The target is the HicB-like antitoxin of toxin-antitoxin system domain-containing protein, from bacteria.

Target sequence: MKTFGRIYRAIVEPDDPKGFVAILPAIPGLVAHGDSEETAVGLLRELLRNRLVQLEGAGQSLPEDNIQIVWDEEDEEAGAKLITVEV

Starting nanobody, numbered sequentially like the target: QVQLQESGGGLVQAGGSLRLTCALSERDDSINTLGWFRQPPGKEREFVASLNLVAKRAHYTDSVKGRFTISRDNAENTLYLQMNSLKTEDTAVYYCAASEIIGAKKPEEYDYWGQGTQVTVSS

A model of the two together, with the target as the first chain:
Amino acid sequence: MKTFGRIYRAIVEPDDPKGFVAILPAIPGLVAHGDSEETAVGLLRELLRNRLVQLEGAGQSLPEDNIQIVWDEEDEEAGAKLITVEV
Amino acid sequence: QVQLQESGGGLVQAGGSLRLTCALSERDDSINTLGWFRQPPGKEREFVASLNLVAKRAHYTDSVKGRFTISRDNAENTLYLQMNSLKTEDTAVYYCAASEIIGAKKPEEYDYWGQGTQVTVSS
Repeated sequence: MKTFGRIYRAIVEPDDPKGFVAILPAIPGLVAHGDSEETAVGLLRELLRNRLVQLEGAGQSLPEDNIQIVWDEEDEEAGAKLITVEV
Repeated sequence: QVQLQESGGGLVQAGGSLRLTCALSERDDSINTLGWFRQPPGKEREFVASLNLVAKRAHYTDSVKGRFTISRDNAENTLYLQMNSLKTEDTAVYYCAASEIIGAKKPEEYDYWGQGTQVTVSS
């Protein structure tokens, strides 16, 4: 399994009507759904790894995780978590 | 560069409703938050509502919760503010704004601003 030695932030939150969604802000549109937080995050990590393999194979630079995020009590009240994923 | 233009302001009696519209000149994938601010007479610009485009969640200042609704028409590239149960204290110039910061709420966190539209609520 290829590793890149990179850490990206992810947002994980309840999905409507059930389950969870995991989102990677650094790559627009990189989103995964699961019936648990762990499942959603695991699928997101695999999508991320696949995207990085594609970018590297195309000779493109890997995206930086530079986007500023303001995190506050409204996010916590929505059940959202700001976490990191390693690849 | 995205340009923002507000419309829909006007004079309305207390208890009435108005819908503000903000047209964005182009789609910009770097924009992560859209917001509405207002400047009451003689006061500084203050936060009203924001729409986090990443998390798909809205945030409102306490004084407008339950009365105002922020929404977006992605196909028309348009931001709205539905204002119900208006009060004289809602009188202000209303501005739409856009930010590259996810979850932005303070004026200094917004990169792009409209010119403003006047809302006047009479008693």

All structures here are modelled, and every effect on binding comes from a computed interface score rather than an experiment.

## G103D

What happens when G103, in the binder's CDR3, becomes aspartate? Predicted binding is much weaker. The glycine only brushes the target's V70, yet with G103D the binder has no reliably modelled position on the target. Perhaps the loop needs glycine's flexibility, or a negative charge is unwelcome near this acidic part of the target.

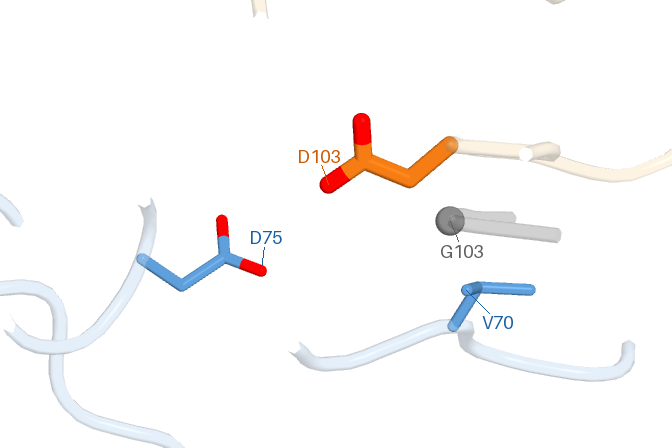
G103D beside the target's V70 and D75, with the old side chain gray, the new one orange and target residues blue. These views use one predicted model apiece and draw its polar contacts as dashes; the text counts only contacts that most of the models share.

## I102D

How does aspartate fare one position earlier in CDR3? I102D scores far below the parent sequence. The isoleucine rests against the target's P25, I67 and I69, while its backbone hydrogen-bonds to the backbones of Q68 and V70. Aspartate yields no trustworthy model of the complex, probably because burying a charge among nonpolar side chains is costly.

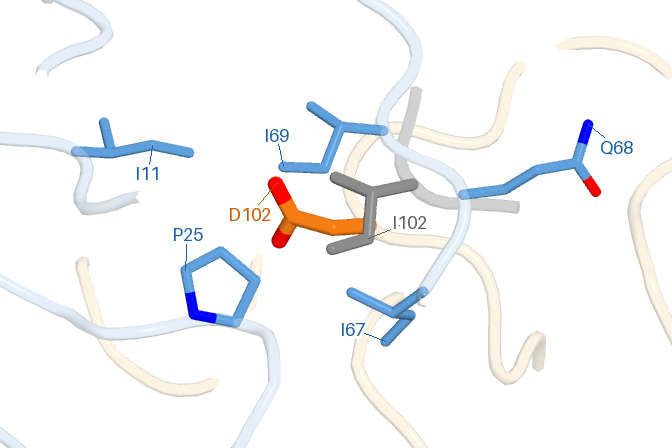
I102D with the target's I11, P25, I67, Q68 and I69.

## I102W

What about a large aromatic at the same position? I102W is computed to be favorable and becomes the parent sequence. Tryptophan keeps both backbone hydrogen bonds and the contact with the target's I69, and trades P25 and I67 for I11, I23 and W71. Its broad ring appears to fill this hydrophobic patch more fully. Elsewhere, the binder's V54 gains contact with the target's I23 and V31, and the binder's D29 with P28.

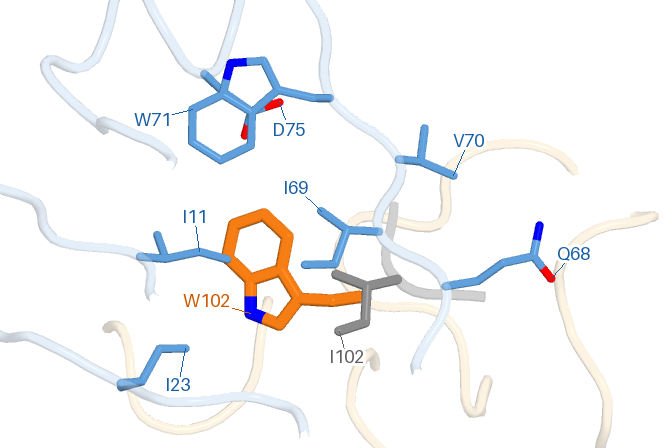
I102W among the target's I11, I23, Q68, I69, V70, W71 and D75.

## A55S

Does adding a hydroxyl in CDR2, through A55S, make a difference? The design scores about level with the parent sequence, which keeps its alanine. A55 grazes the target's E13, and serine forms a hydrogen bond to it. That bond may only repay the cost of taking both groups away from water.

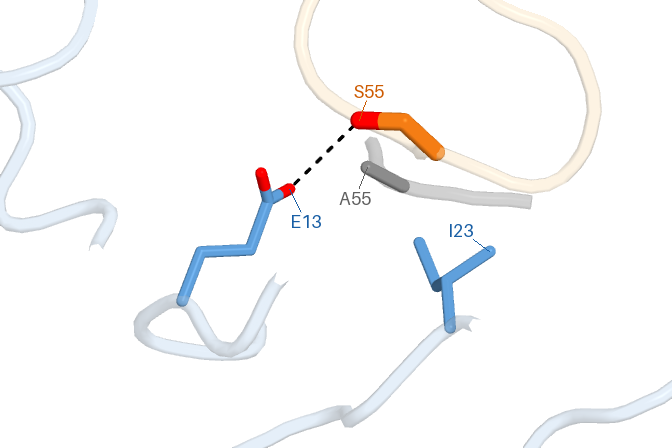
A55S near the target's E13 and I23.

## I101L

Can leucine stand in for its isomer in CDR3? The predicted effect of I101L is strongly negative. Isoleucine lies against the target's Q68 and V70, whereas leucine keeps only Q68, and the binder's W102 loses its backbone hydrogen bond to Q68. Isoleucine branches at its beta carbon, which favors an extended backbone, so moving the branch outward may disturb the pairing with the target.

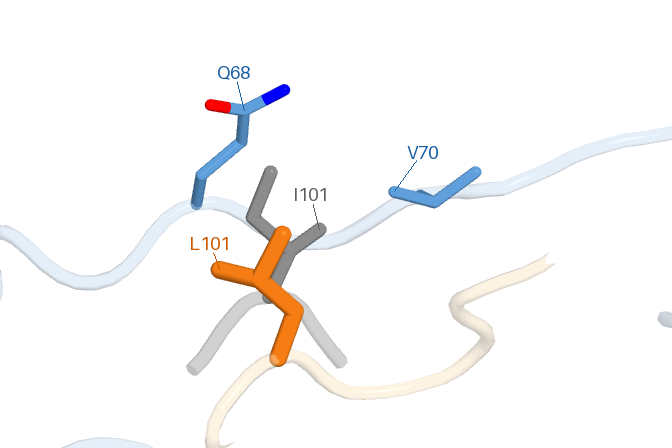
I101L beside the target's Q68 and V70.

## I101Y

And if position 101 takes an aromatic ring? I101Y is inferior by the score. Like leucine, tyrosine touches the target's Q68 but gives up V70, and it too lacks a beta branch, which may be the shared problem. A salt bridge gained between the binder's framework K65 and the target's E74 does not make up the difference.

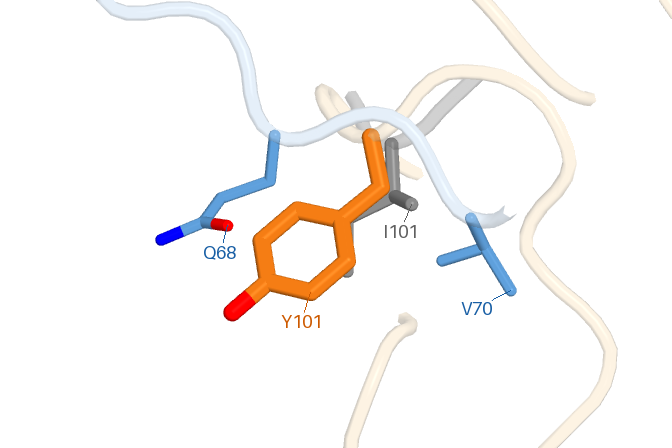
I101Y with the target's Q68 and V70.

## R57N

What follows from R57N, which puts a short, neutral side chain in CDR2? Predicted binding is weaker. Arginine forms salt bridges with the target's E13 and D75 and lies against A78. Asparagine offers a hydrogen bond to D75, as the binder's H59 now does, but neutral bonds seem a poor substitute for a long, charged group spanning both acids.

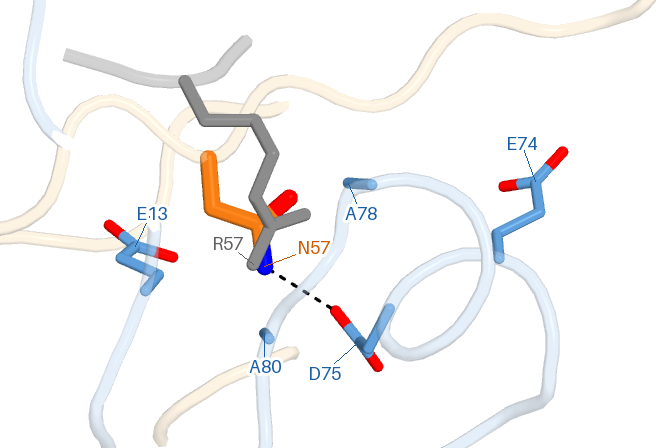
R57N amid the target's E13, E74, D75, A78 and A80.

## K105I

How does the design respond to a hydrophobic residue at CDR3 position 105? K105I is computed to be unfavorable. Lysine forms a salt bridge with the target's D72, which isoleucine hardly reaches. Losing that charge pair is the likely cause, despite new contacts elsewhere, including one between the binder's K65 and the target's E74.

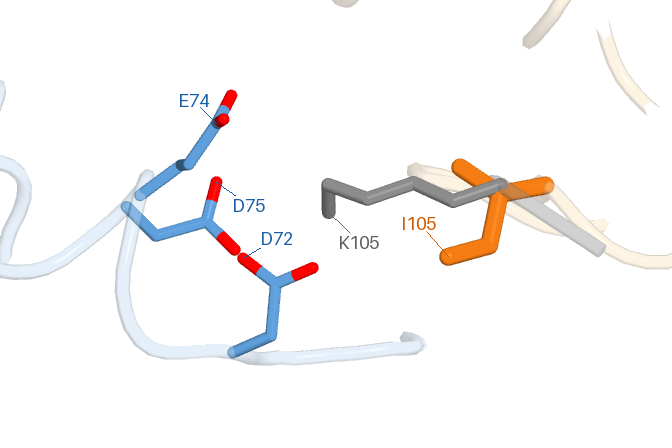
K105I near the target's D72, E74 and D75.

## E109I

What does E109I do, further along CDR3? It scores below the parent sequence. Glutamate and isoleucine both make only glancing contact with the target's V70, so their own contacts do not explain the result. The binder's I101 does lose its contact with V70, which suggests an indirect effect on the loop's shape.

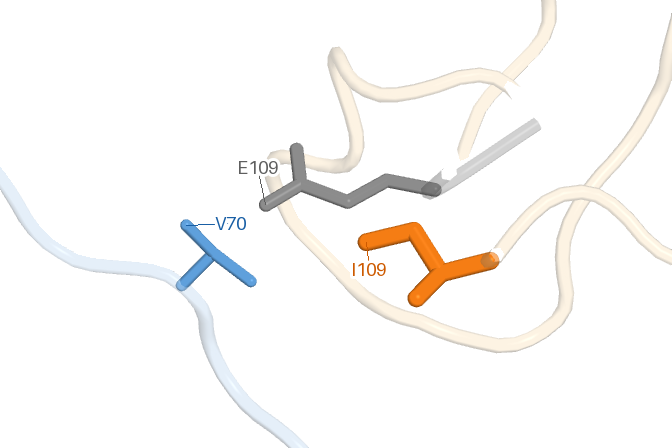
E109I beside the target's V70.

## G103D alongside W102

Does G103D behave differently with tryptophan next door? The predicted effect is again strongly negative. Glycine's light touch on the target's V70 gives way to a complex that cannot be modelled with confidence. The same result in both settings suggests that the difficulty lies with aspartate at this position.

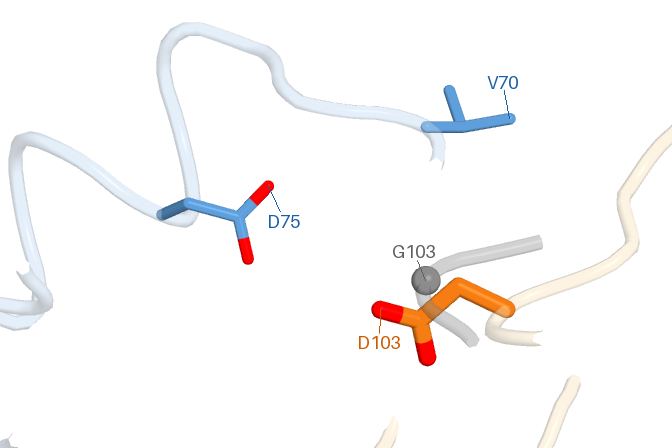
G103D with the target's V70 and D75.

## W102R

Where does arginine at position 102 leave the design? W102R scores far below the parent sequence. Arginine makes salt bridges with the target's E13 and D75 and still touches I11, but it loses I23, I69, W71 and the backbone hydrogen bond to Q68. Taken with the aspartate result, this suggests that the site needs nonpolar bulk, even when a charge can find partners.

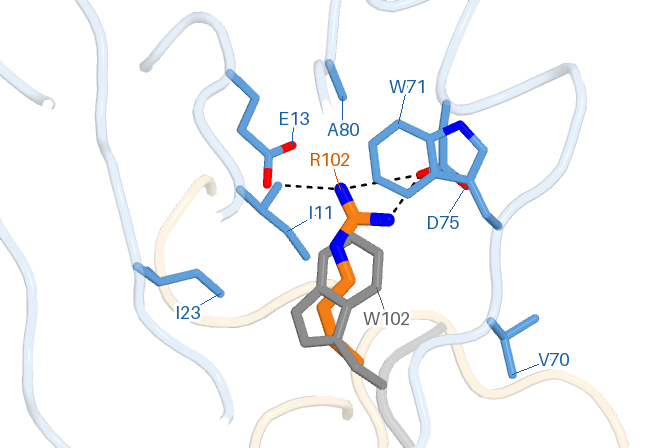
W102R among the target's I11, E13, I23, V70, W71, D75 and A80.

## A55L

What comes of a larger, nonpolar residue at CDR2 position 55? Predicted binding is much stronger with A55L, and this design becomes the parent sequence. Where alanine scarcely meets the target's E13, leucine settles against E13, V21 and I23, taking over the I23 contact from the binder's V54. It probably covers hydrophobic strand surface that alanine and serine are too short to reach. The binder's K105 also gains a salt bridge with the target's E74.

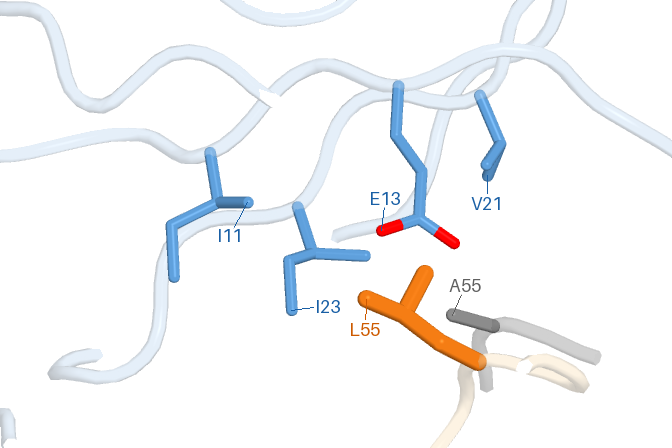
A55L with the target's I11, E13, V21 and I23.

## R57K

Are the two basic residues interchangeable at position 57? R57K is far inferior by the score. Arginine's salt bridges to the target's E13 and D75 disappear, and lysine only skims those residues, E74 and A78. With asparagine also falling short, the likely requirement is arginine's flat guanidinium group, which can donate hydrogen bonds to two carboxylates at once.

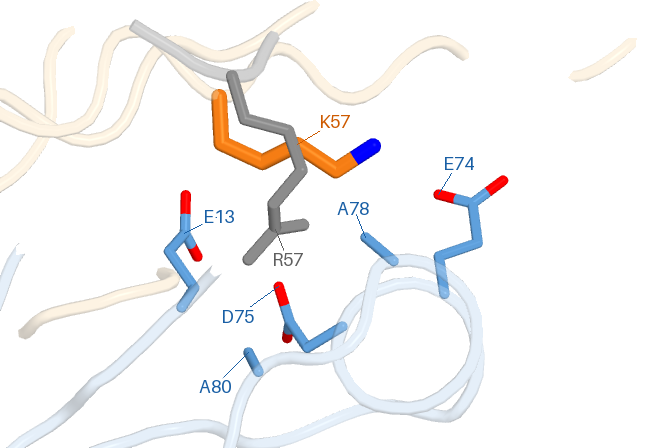
R57K near the target's E13, E74, D75, A78 and A80.

## K105E

What if the charge at position 105 is reversed? K105E is computed to be highly unfavorable. Lysine pairs with the target's D72 and E74, while glutamate loses both bridges and places a negative charge close to D72. The binder's L55 and W102 also lose contact with the target's V21 and W71, respectively. Repulsion may explain why this mutation costs more than the neutral isoleucine did.

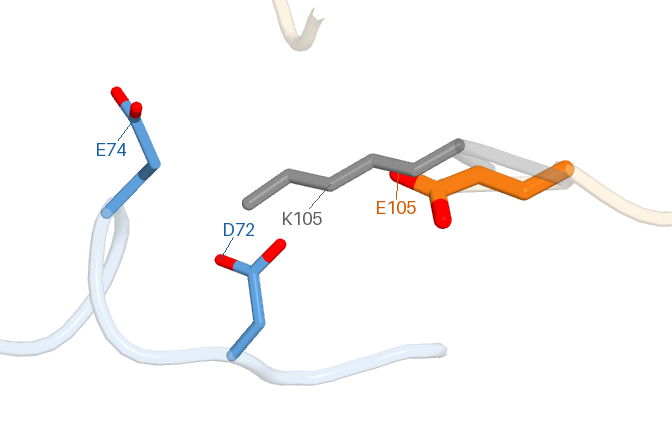
K105E beside the target's D72 and E74.

## I101H

How does a polar ring fare at position 101? With I101H, predicted binding is much weaker. In this parent sequence isoleucine leans on the target's Q68 alone, and histidine keeps that contact while adding a hydrogen bond to the Q68 backbone. These contacts do not explain the drop, though the binder's K105 loses its bridge to the target's E74. Histidine also lacks a beta branch.

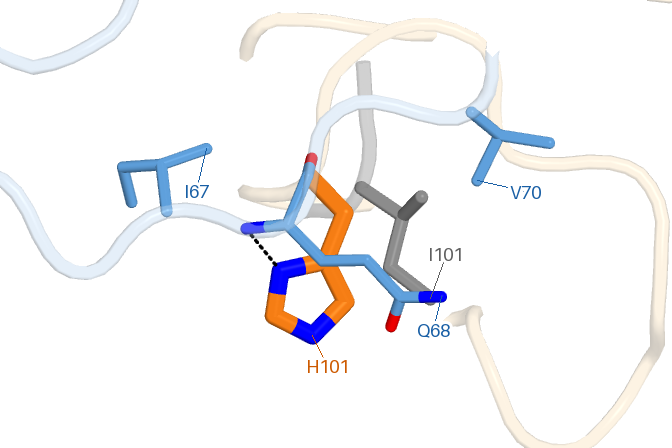
I101H with the target's I67, Q68 and V70.

## I101T

And what does threonine do there? I101T scores above the parent sequence and is carried forward. Threonine lies against the target's Q68, as isoleucine does. In CDR1, the binder's D29 leaves the target's P28, while the binder's N32 gains contact with P25 and P28 and a hydrogen bond to the P25 backbone. That bond also appears with histidine, so it is unlikely to be the whole explanation. Threonine alone among the replacements keeps the beta branch, and may preserve the backbone shape with less bulk.

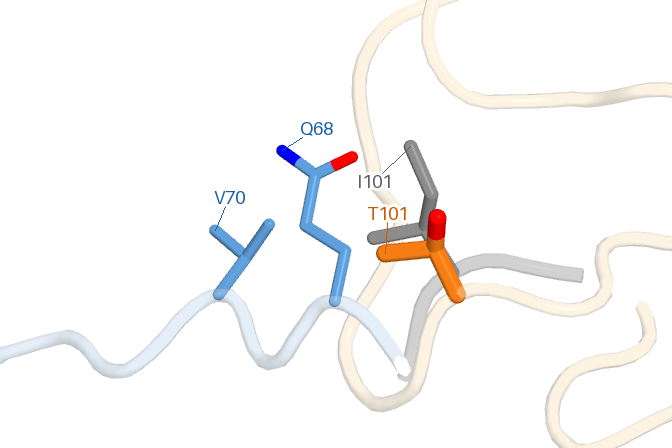
I101T beside the target's Q68 and V70.

## The resulting nanobody

The best design combines I102W, A55L and I101T. It scores far above the starting nanobody, and its interface is predicted with confidence.

Final sequence: QVQLQESGGGLVQAGGSLRLTCALSERDDSINTLGWFRQPPGKEREFVASLNLVLKRAHYTDSVKGRFTISRDNAENTLYLQMNSLKTEDTAVYYCAASETWGAKKPEEYDYWGQGTQVTVSS

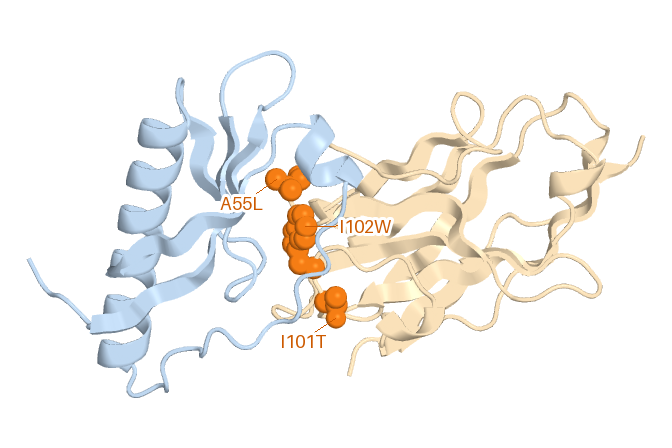
The whole final complex, with the target pale blue, the binder pale orange and the side chains that differ from the start as orange spheres.

What does this target want from a binder? The predictions favor large hydrophobic side chains at two positions: tryptophan at 102, against the target's I11, P25, I69 and W71, and leucine at 55, against E13, V21 and I23. The backbone at 102 pairs with the target's Q68 and V70, and is best flanked by a small, beta-branched threonine at 101 and glycine at 103.

Around this core, the predictions favor positive charges facing the target's acids: arginine specifically at 57, for E13 and D75, and lysine at 105, for D72. The binder's K56 also pairs with the target's D15, though no mutation tests it. They disfavor either charge at 102, aspartate at 103, leucine or rings at 101, loss of the positive charge at 105, and isoleucine in place of the binder's E109.